# A helical minibinder against a head-tail adaptor protein

The starting design is an 86-residue minibinder that lays its third and fourth helices against the head-tail adaptor protein of Brevundimonas.

Target sequence: MMSFAGRVARMQDAVFQTLGEDADWAGFPDPVRVRYREFDAVEGFGGSQVLVADRVIMVRRSEIQSPVDGDLVVLVASGRRFRVTGDPKIDRKGRWVCVVAEE

Starting sequence: FRGMSVRELVREIVKELEKIIEAYRRGEPIDELYERLLEVMRVYAEKAGPPAQVILDNLEEARGNRKEMYVLALRALKVMREPEAQ

Structure prediction before any mutation:
């Protein structure tokens, strides 16, 4: 009896379960499911273009309500450690999109 | 695809998803099938509203990654087979 919109929203849950990975997010006792991605991004510095790799960790709003700059995210399987940089953005799929820096 | 109803578009999408899933399981290339799927999905999403746009966004994000395209095709098929998709 779930609406179409509800079933579509649940699609994100399945995506995180199947394609995501466990992470320890600072201040929470249980692991959360995240998706890690790298993009090439163009940075402007004094009018020059510089190609850098942006690293993004995505997490559903239902799991982390208010991610903040400086949050530590540790990917459980690899042990890789990341810090959230800047202000996370919520997208229309209900995910927090967090730019991160690896430590 | 412009002249097709939402119901007809859903039928075409389900057919394309099934082809992708079958091709993947046989070890066959799926990129061209996936691009065809996205073409139909874009028309459907324009007609069917915001939830359909979310499905399209998920499918677009998986483009070019063979495993992700397969997983997203399976999940999209589950959603698209429900009567309310139409």
């Amino acid at each position: 009896m779930m609406s179409f919109a509800g079933r579509v929203a649940r699609m994100q849950d399945a995506v995180f379960q199947t394609l995501g990975e466990d992470a320890d997010w600072a201040g929470f006792p249980d692991p959360v499911r995240v998706r890690y991605r790298e993009f090439d991004a163009v940075e402007g510095f004094g009018g020059s273009q510089v190609l850098v790799a942006d690293r993004v960790i995505m997490v559903r709003r239902s799991e982390i309500q208010s991610p903040v700059d400086g949050d530590l995210v540790v990917l459980v399987a690899s042990g890789r450690r990341f810090r959230v940089t800047g202000d996370p953005k919520i997208d229309r799929k209900g995910r927090w999109v967090c730019v991160v820096a690896e430590e | 695809f412009r002249g097709m109803s939402v119901r007809e578009l859903v039928r075409e999408i389900v057919k394309e998803l099934e082809k992708i899933i079958e091709a993947y399981r046989r070890g066959e290339p799926i990129d061209e099938l996936y691009e065809r799927l996205l073409e139909v999905m874009r028309v459907y999403a324009e007609k069917a509203g915001p939830p359909a746009q979310v499905i399209l966004d998920n499918l677009e994000e998986a483009r070019g990654n063979r495993k992700e395209m397969y997983v997203l095709a399976l999940r999209a098929l589950k959603v698209m087979r429900e009567p309310e998709a139409q």

Binder residues Pro51, Val54, Ile55, Val71, Leu72 and Val79 cover the nonpolar face of a target helix running from Phe4 to Leu19. Alongside, the binder's Asp57, Glu61 and Glu68 meet a basic patch formed by target Arg35, Arg37, Arg92, Lys93 and Arg95.

Every structure and binding outcome here comes from prediction, not measurement. Each design is made from, and compared with, the best so far, called the incumbent. Edits always name binder residues.

## Design 1: Val54Thr

Val54, on helix 3, touches target Val8 and Lys93. With threonine, predicted binding is about the same, and the incumbent stays. Thr54 keeps only the Val8 contact, and its valine-like shape may explain the tolerance.

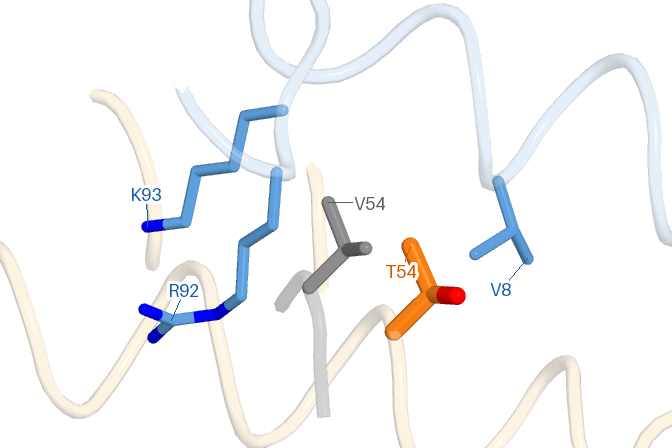
Val54Thr beside target Val8, Arg92 and Lys93, with the old side chain gray, the new one orange and target residues blue. Dashes in these pictures mark polar contacts in a single prediction; only those that persist from model to model count as bonds in the text.

## Design 2: Ile13Leu

Ile13, on helix 1, makes no lasting contact with the target. The design is a comparable predicted binder and is not kept. Leucine also stays off the interface, where so conservative a swap probably matters little.

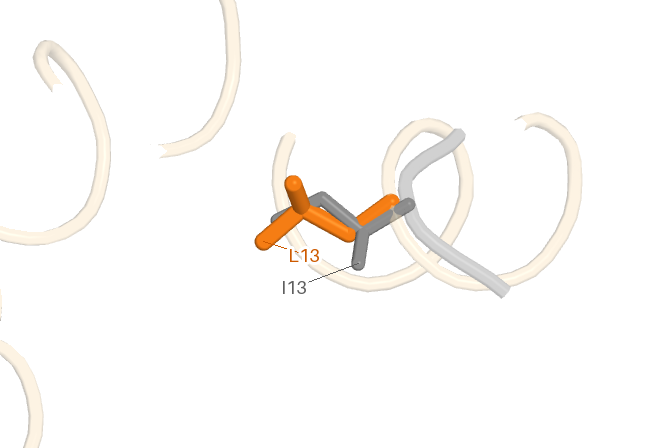
Ile13Leu, with no target residue near enough to draw.

## Design 3: Lys67Tyr

Lys67, on helix 4, has no regular partner on the target. Tyrosine gives a better predicted binder, which becomes the incumbent. The ring rests against target Leu19, plausibly extending the nonpolar interface to that end of the target helix. Binder Val79 also gains target Met11.

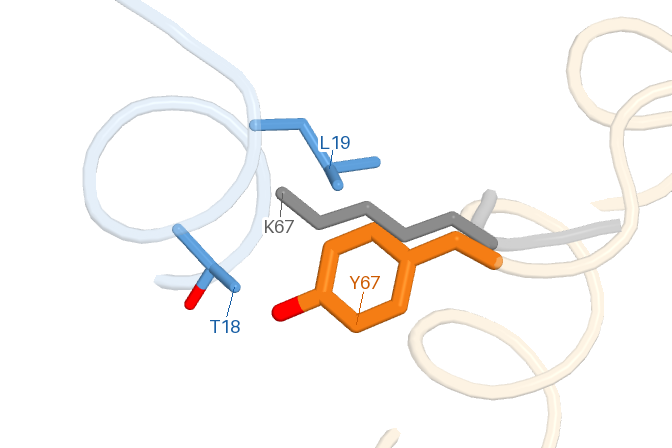
Lys67Tyr with target Thr18 and Leu19.

## Design 4: Ile13Leu, Arg75Leu, Pro83Trp

On helix 4, Arg75 lies against target Met11 and Ala14, while Pro83, like Ile13, has no persistent contact. This design is a better predicted binder, and all three edits are carried forward.

Leu75 keeps arginine's partners and adds target Val15, and Trp83 meets target Phe4. The salt bridge to target Arg7 passes from binder Glu84 to Glu82. Fuller nonpolar coverage is the likely benefit. Ile13Leu is neutral alone in design 2, but the other edits cannot be separated.

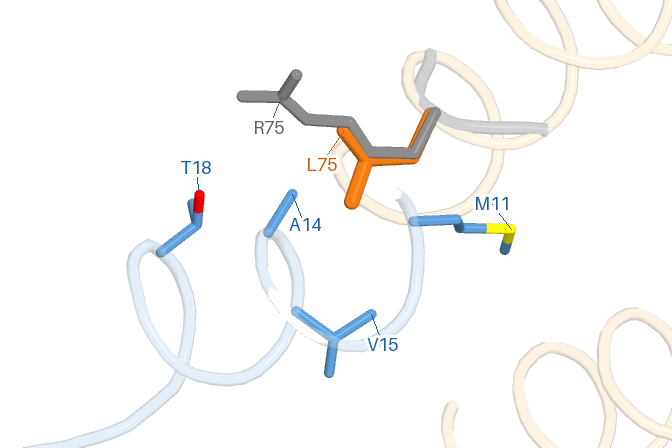
Arg75Leu with target Met11, Ala14, Val15 and Thr18.

## Design 5: Asp57Glu, Val79Gln, Gln86Glu

Asp57 pairs with target Arg92 and touches Lys93. Val79 contacts target Phe4, Arg7 and Met11, and the terminal Gln86 meets target Met1 and Met2. The result is a far poorer predicted binder.

Glu57 retains only the Arg92 bridge, Glu86 pairs with target Arg7, and Gln79 disengages. A polar amide probably suits the nonpolar site at 79 badly, although any of the edits may contribute.

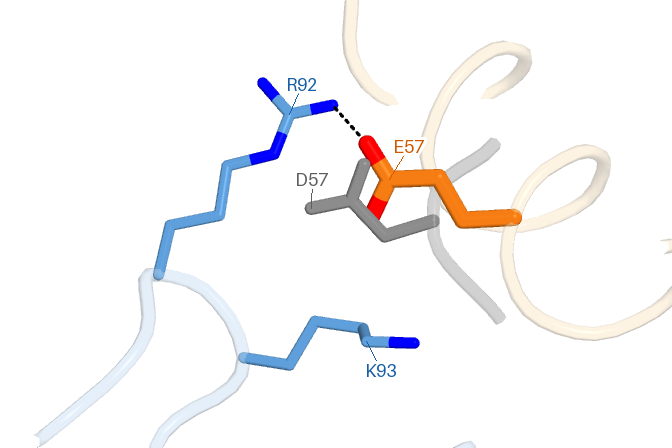
Asp57Glu with target Arg92 and Lys93.

## Design 6: Glu61Asp

Glu61, on helix 3, forms salt bridges with target Arg35, Lys93 and Arg95 and also contacts Arg37. Shortening it yields a poorer predicted binder. Asp61 still pairs with Lys93 and Arg95 but loses Arg35. Since the charge is unchanged, reach appears to matter in this basic patch.

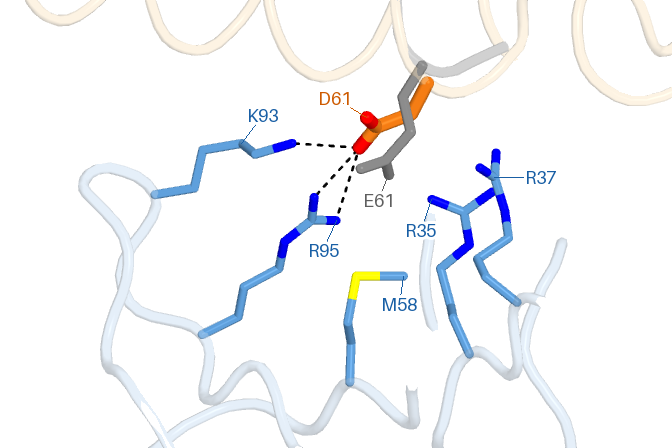
Glu61Asp with target Arg35, Arg37, Met58, Lys93 and Arg95.

## Design 7: Gln53Trp, Tyr67Val, Gln86Met

Gln53, on helix 3, grazes target Arg92, Tyr67 covers target Leu19, and Gln86 meets the target's first residues. The combination is a poorer predicted binder. Trp53 leans on Arg92, but Val67 falls short of Leu19, and Met86 keeps target Met1 without the hydrogen bond to the Met2 backbone. A cost from losing Leu19 would agree with design 3, though it is not isolated here.

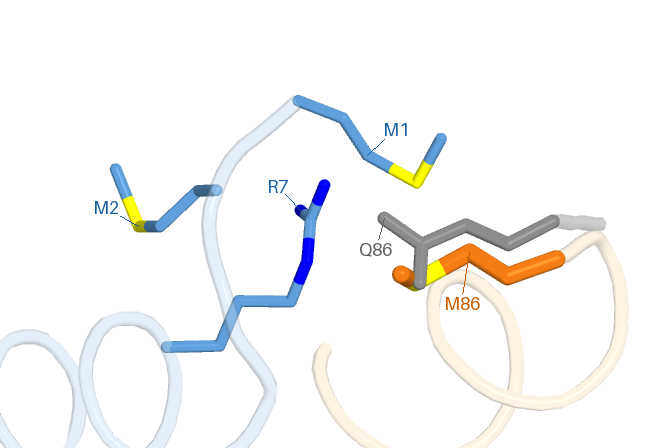
Gln86Met with target Met1, Met2 and Arg7.

## Design 8: Gln53Ser, Ile55Val, Ala76Met

Ile55 nestles among target Phe4, Val8 and Met11, whereas Gln53 and Ala76 only brush target Arg92 and Met11, respectively. This design is a poorer predicted binder. Ser53 and Met76 remain marginal, Val55 loses Phe4, and binder Leu72 loses target Val15. Looser nonpolar packing is a reasonable explanation, with no single edit proven responsible.

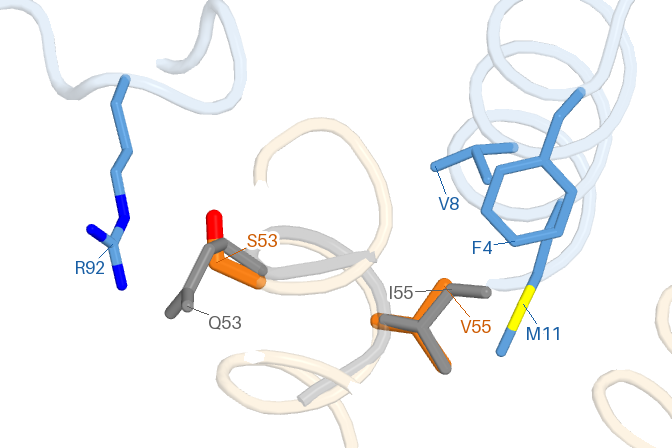
Ile55Val and Gln53Ser with target Phe4, Val8, Met11 and Arg92.

## Design 9: Lys19Ala

Binder Lys19 sits on helix 1, off the interface. Alanine leaves predicted binding essentially level, so the incumbent stands. It does not engage the target either, which presumably explains the indifference.

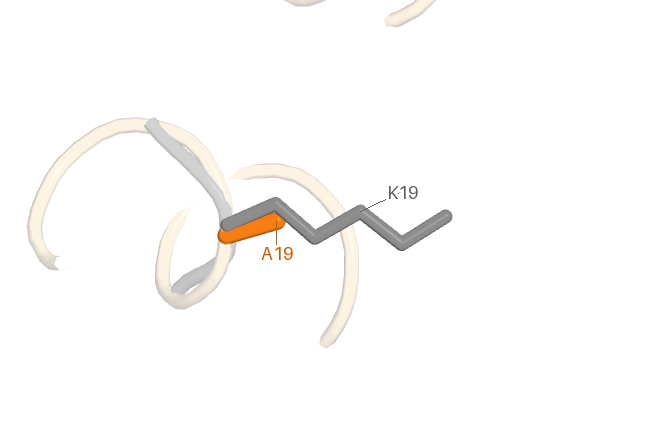
Lys19Ala, with no target residue within drawing range.

## Design 10: Val14Ile, Met41Ala, Trp83Glu

Val14 on helix 1 and Met41 on helix 2 have no stable target contacts, while Trp83 touches target Phe4. Together the edits make a better predicted binder, the new incumbent.

Glu83 keeps the Phe4 contact and adds a salt bridge to target Arg7. Binder Ala52 and Asn58 gain target Phe4 and Met11, respectively. Glutamate may suit this border between nonpolar and basic surface, but the remote edits could also adjust how the helices sit.

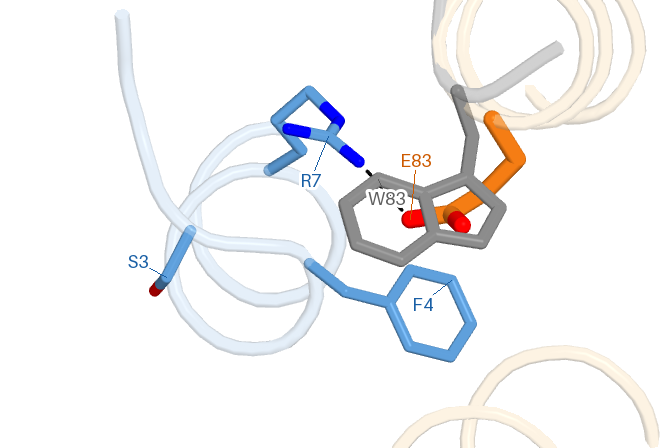
Trp83Glu with target Ser3, Phe4 and Arg7.

## Design 11: Val54Leu, Glu61Gln, Glu83Tyr

Val54 touches target Val8 and Lys93, Glu61 pairs with the basic patch, and Glu83 meets target Phe4 and Arg7. A far poorer predicted binder results. Leu54 adds target Gln12, Gln61 hydrogen-bonds to target Arg35 and Arg95, and Tyr83 keeps only Phe4. The salt bridges from both glutamates are gone, suggesting that neutral contacts do not replace charge pairing here.

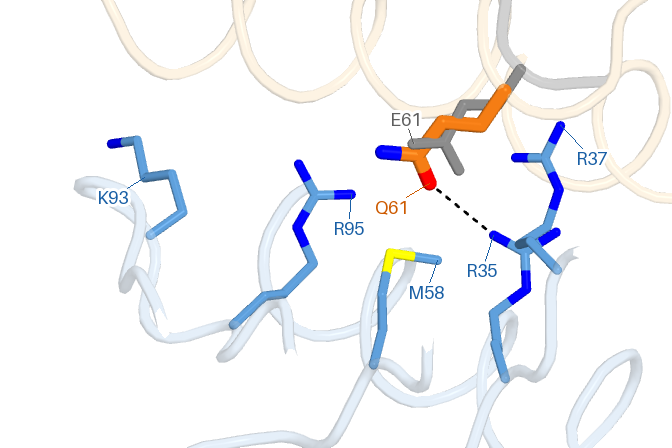
Glu61Gln with target Arg35, Arg37, Met58, Lys93 and Arg95.

## Design 12: Val79Asp

In this incumbent, Val79 lies against target Phe4 and Met11. Aspartate makes the design a poorer predicted binder. It gains salt bridges to target Arg7 and Arg10 and keeps Met11, but loses Phe4, while binder Pro51 leaves target Ala5 and Val8. The new ion pairs apparently fail to repay the disturbed packing and the cost of stripping water from a charge.

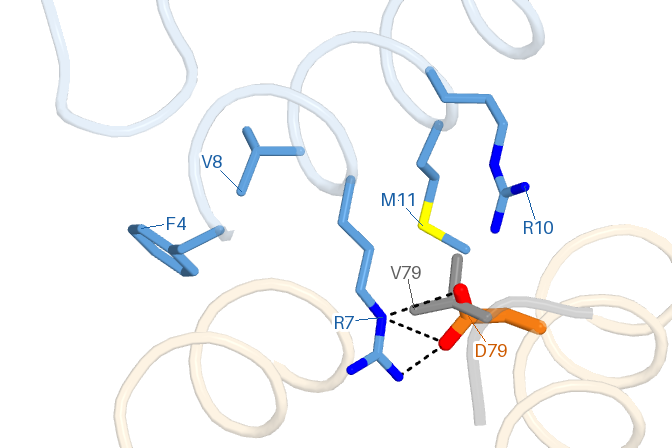
Val79Asp with target Phe4, Arg7, Val8, Arg10 and Met11.

## Design 13: Asp57Asn, Tyr67Glu, Leu72Ser

Asp57 pairs with target Arg92, while Tyr67 and Leu72 cover target Leu19 and Val15. The edited design is a poorer predicted binder. Asn57 still touches target Lys93 but has no salt bridge, Glu67 disengages, and Ser72 merely skims Leu19. Charge pairing and nonpolar coverage both shrink, and either could explain the decline.

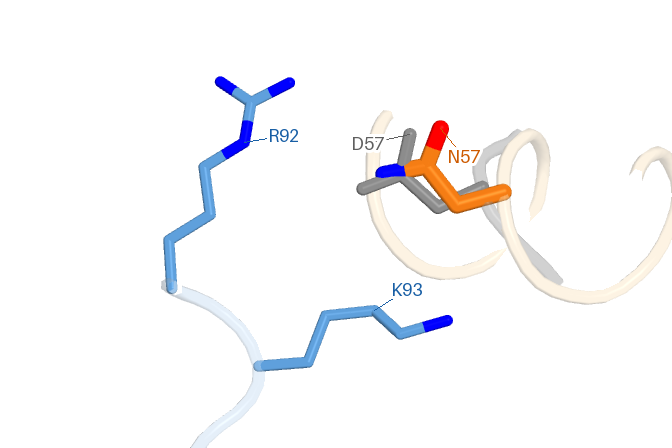
Asp57Asn with target Arg92 and Lys93.

## Design 14: Ala76Gly

Ala76, on helix 4, makes glancing contact with target Met11. The glycine design is a similar predicted binder and is not adopted. Gly76 remains peripheral, so the methyl group probably adds little. Binder Val79 loses target Phe4 here too, a caution against blaming design 12 on that contact alone.

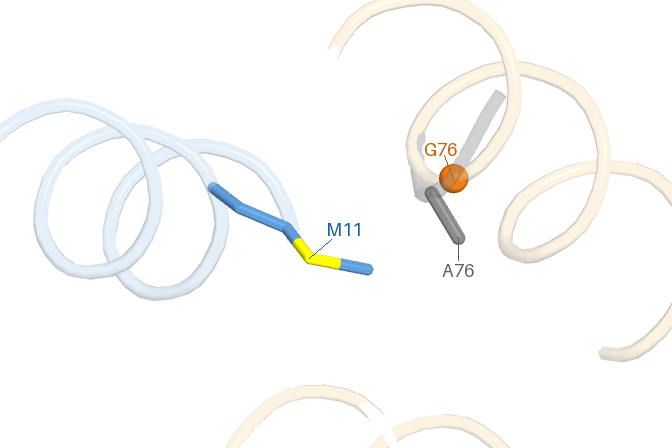
Ala76Gly with target Met11.

## Design 15: Ala48Ser, Glu61Arg, Glu82Leu

Ala48, on helix 2, grazes target Phe4, Glu61 engages the basic patch, and Glu82 pairs with target Arg7. This is a far poorer predicted binder. Ser48 stays marginal, and Leu82 touches Arg7 without a salt bridge. Arg61 loses glutamate's bridges and rests on target Met58, close to the positive Arg95. Lost attraction and added repulsion are the likely causes.

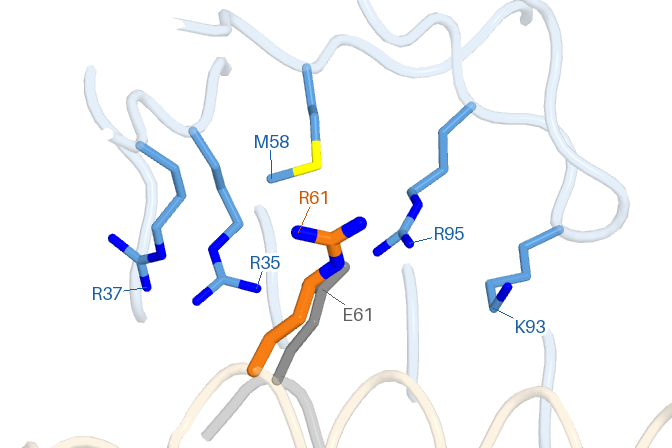
Glu61Arg with target Arg35, Arg37, Met58, Lys93 and Arg95.

## Design 16: Ile55Arg, Leu72Tyr, Glu82Tyr

Ile55 sits among target Phe4, Val8 and Met11, Leu72 touches target Val15, and Glu82 pairs with target Arg7. The design proves a far poorer predicted binder. It cannot be placed reliably on the target, so contacts offer no explanation. Forcing arginine into a nonpolar site is one plausible cause.

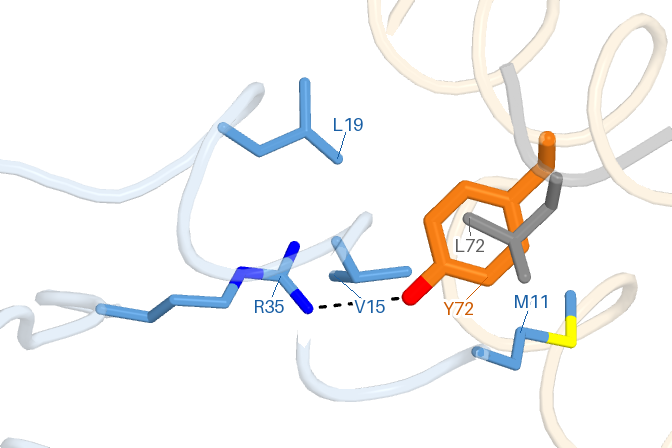
Leu72Tyr with target Met11, Val15, Leu19 and Arg35.

## Design 17: Tyr44Val, Val54Trp, Leu75Tyr

Tyr44, on helix 2, touches target Phe4. Val54 meets target Val8 and Lys93, and Leu75 covers target Met11, Ala14 and Val15. These edits produce a far poorer predicted binder.

Trp54 adds target Ala5 and Arg92, and Tyr75 hydrogen-bonds to target Thr18. However, Val44 disengages, and binder Pro51, Ile55 and Asn58 lose target Val8, Met11 and Gln12, respectively. The large rings may gain their contacts by displacing their neighbors.

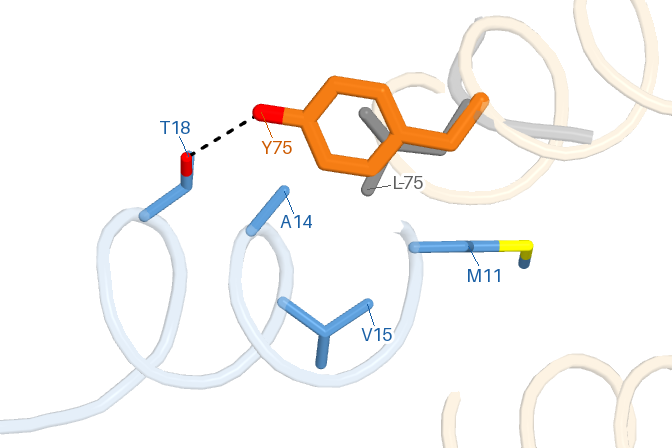
Leu75Tyr with target Met11, Ala14, Val15 and Thr18.

## The final design

Design 10 is the best overall, a far better predicted binder than the start, with a confidently modelled interface. Its net edits are Ile13Leu, Val14Ile, Met41Ala, Lys67Tyr, Arg75Leu and Pro83Glu.

Final sequence: FRGMSVRELVRELIKELEKIIEAYRRGEPIDELYERLLEVARVYAEKAGPPAQVILDNLEEARGNRYEMYVLALLALKVMREEEAQ

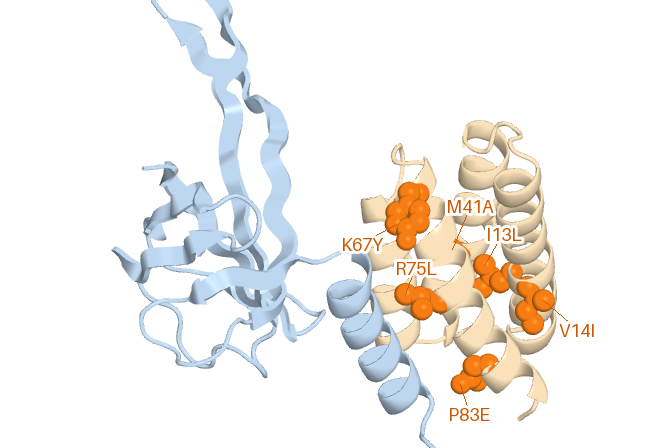
The final complex, with the target pale blue, the binder pale orange and side chains that differ from the start as orange spheres.

## What this target wants from a binder

The predictions favor continuous nonpolar coverage of the target helix from Phe4 to Leu19. Binder Pro51, Val54, Ile55, Val71, Leu72, Leu75 and Val79 supply it with modest aliphatic side chains, flanked by Tyr44 and Tyr67. Single edits support tyrosine over lysine at 67 and valine over aspartate at 79, while 54 tolerates threonine.

They also favor acids facing the target's basic residues. The clearest case is binder Glu61, where length appears to count and every design removing the negative charge fares far worse. Binder Asp57 and Glu68 pair with target Arg92 and Arg35, and Glu82 and Glu83 with target Arg7, though their separate contributions are untested.

The predictions disfavor charges within the nonpolar face, even when they form salt bridges. Combined edits also argue against removing the acids, trimming binder positions 55, 67 and 72, or crowding 54 and 75 with large rings.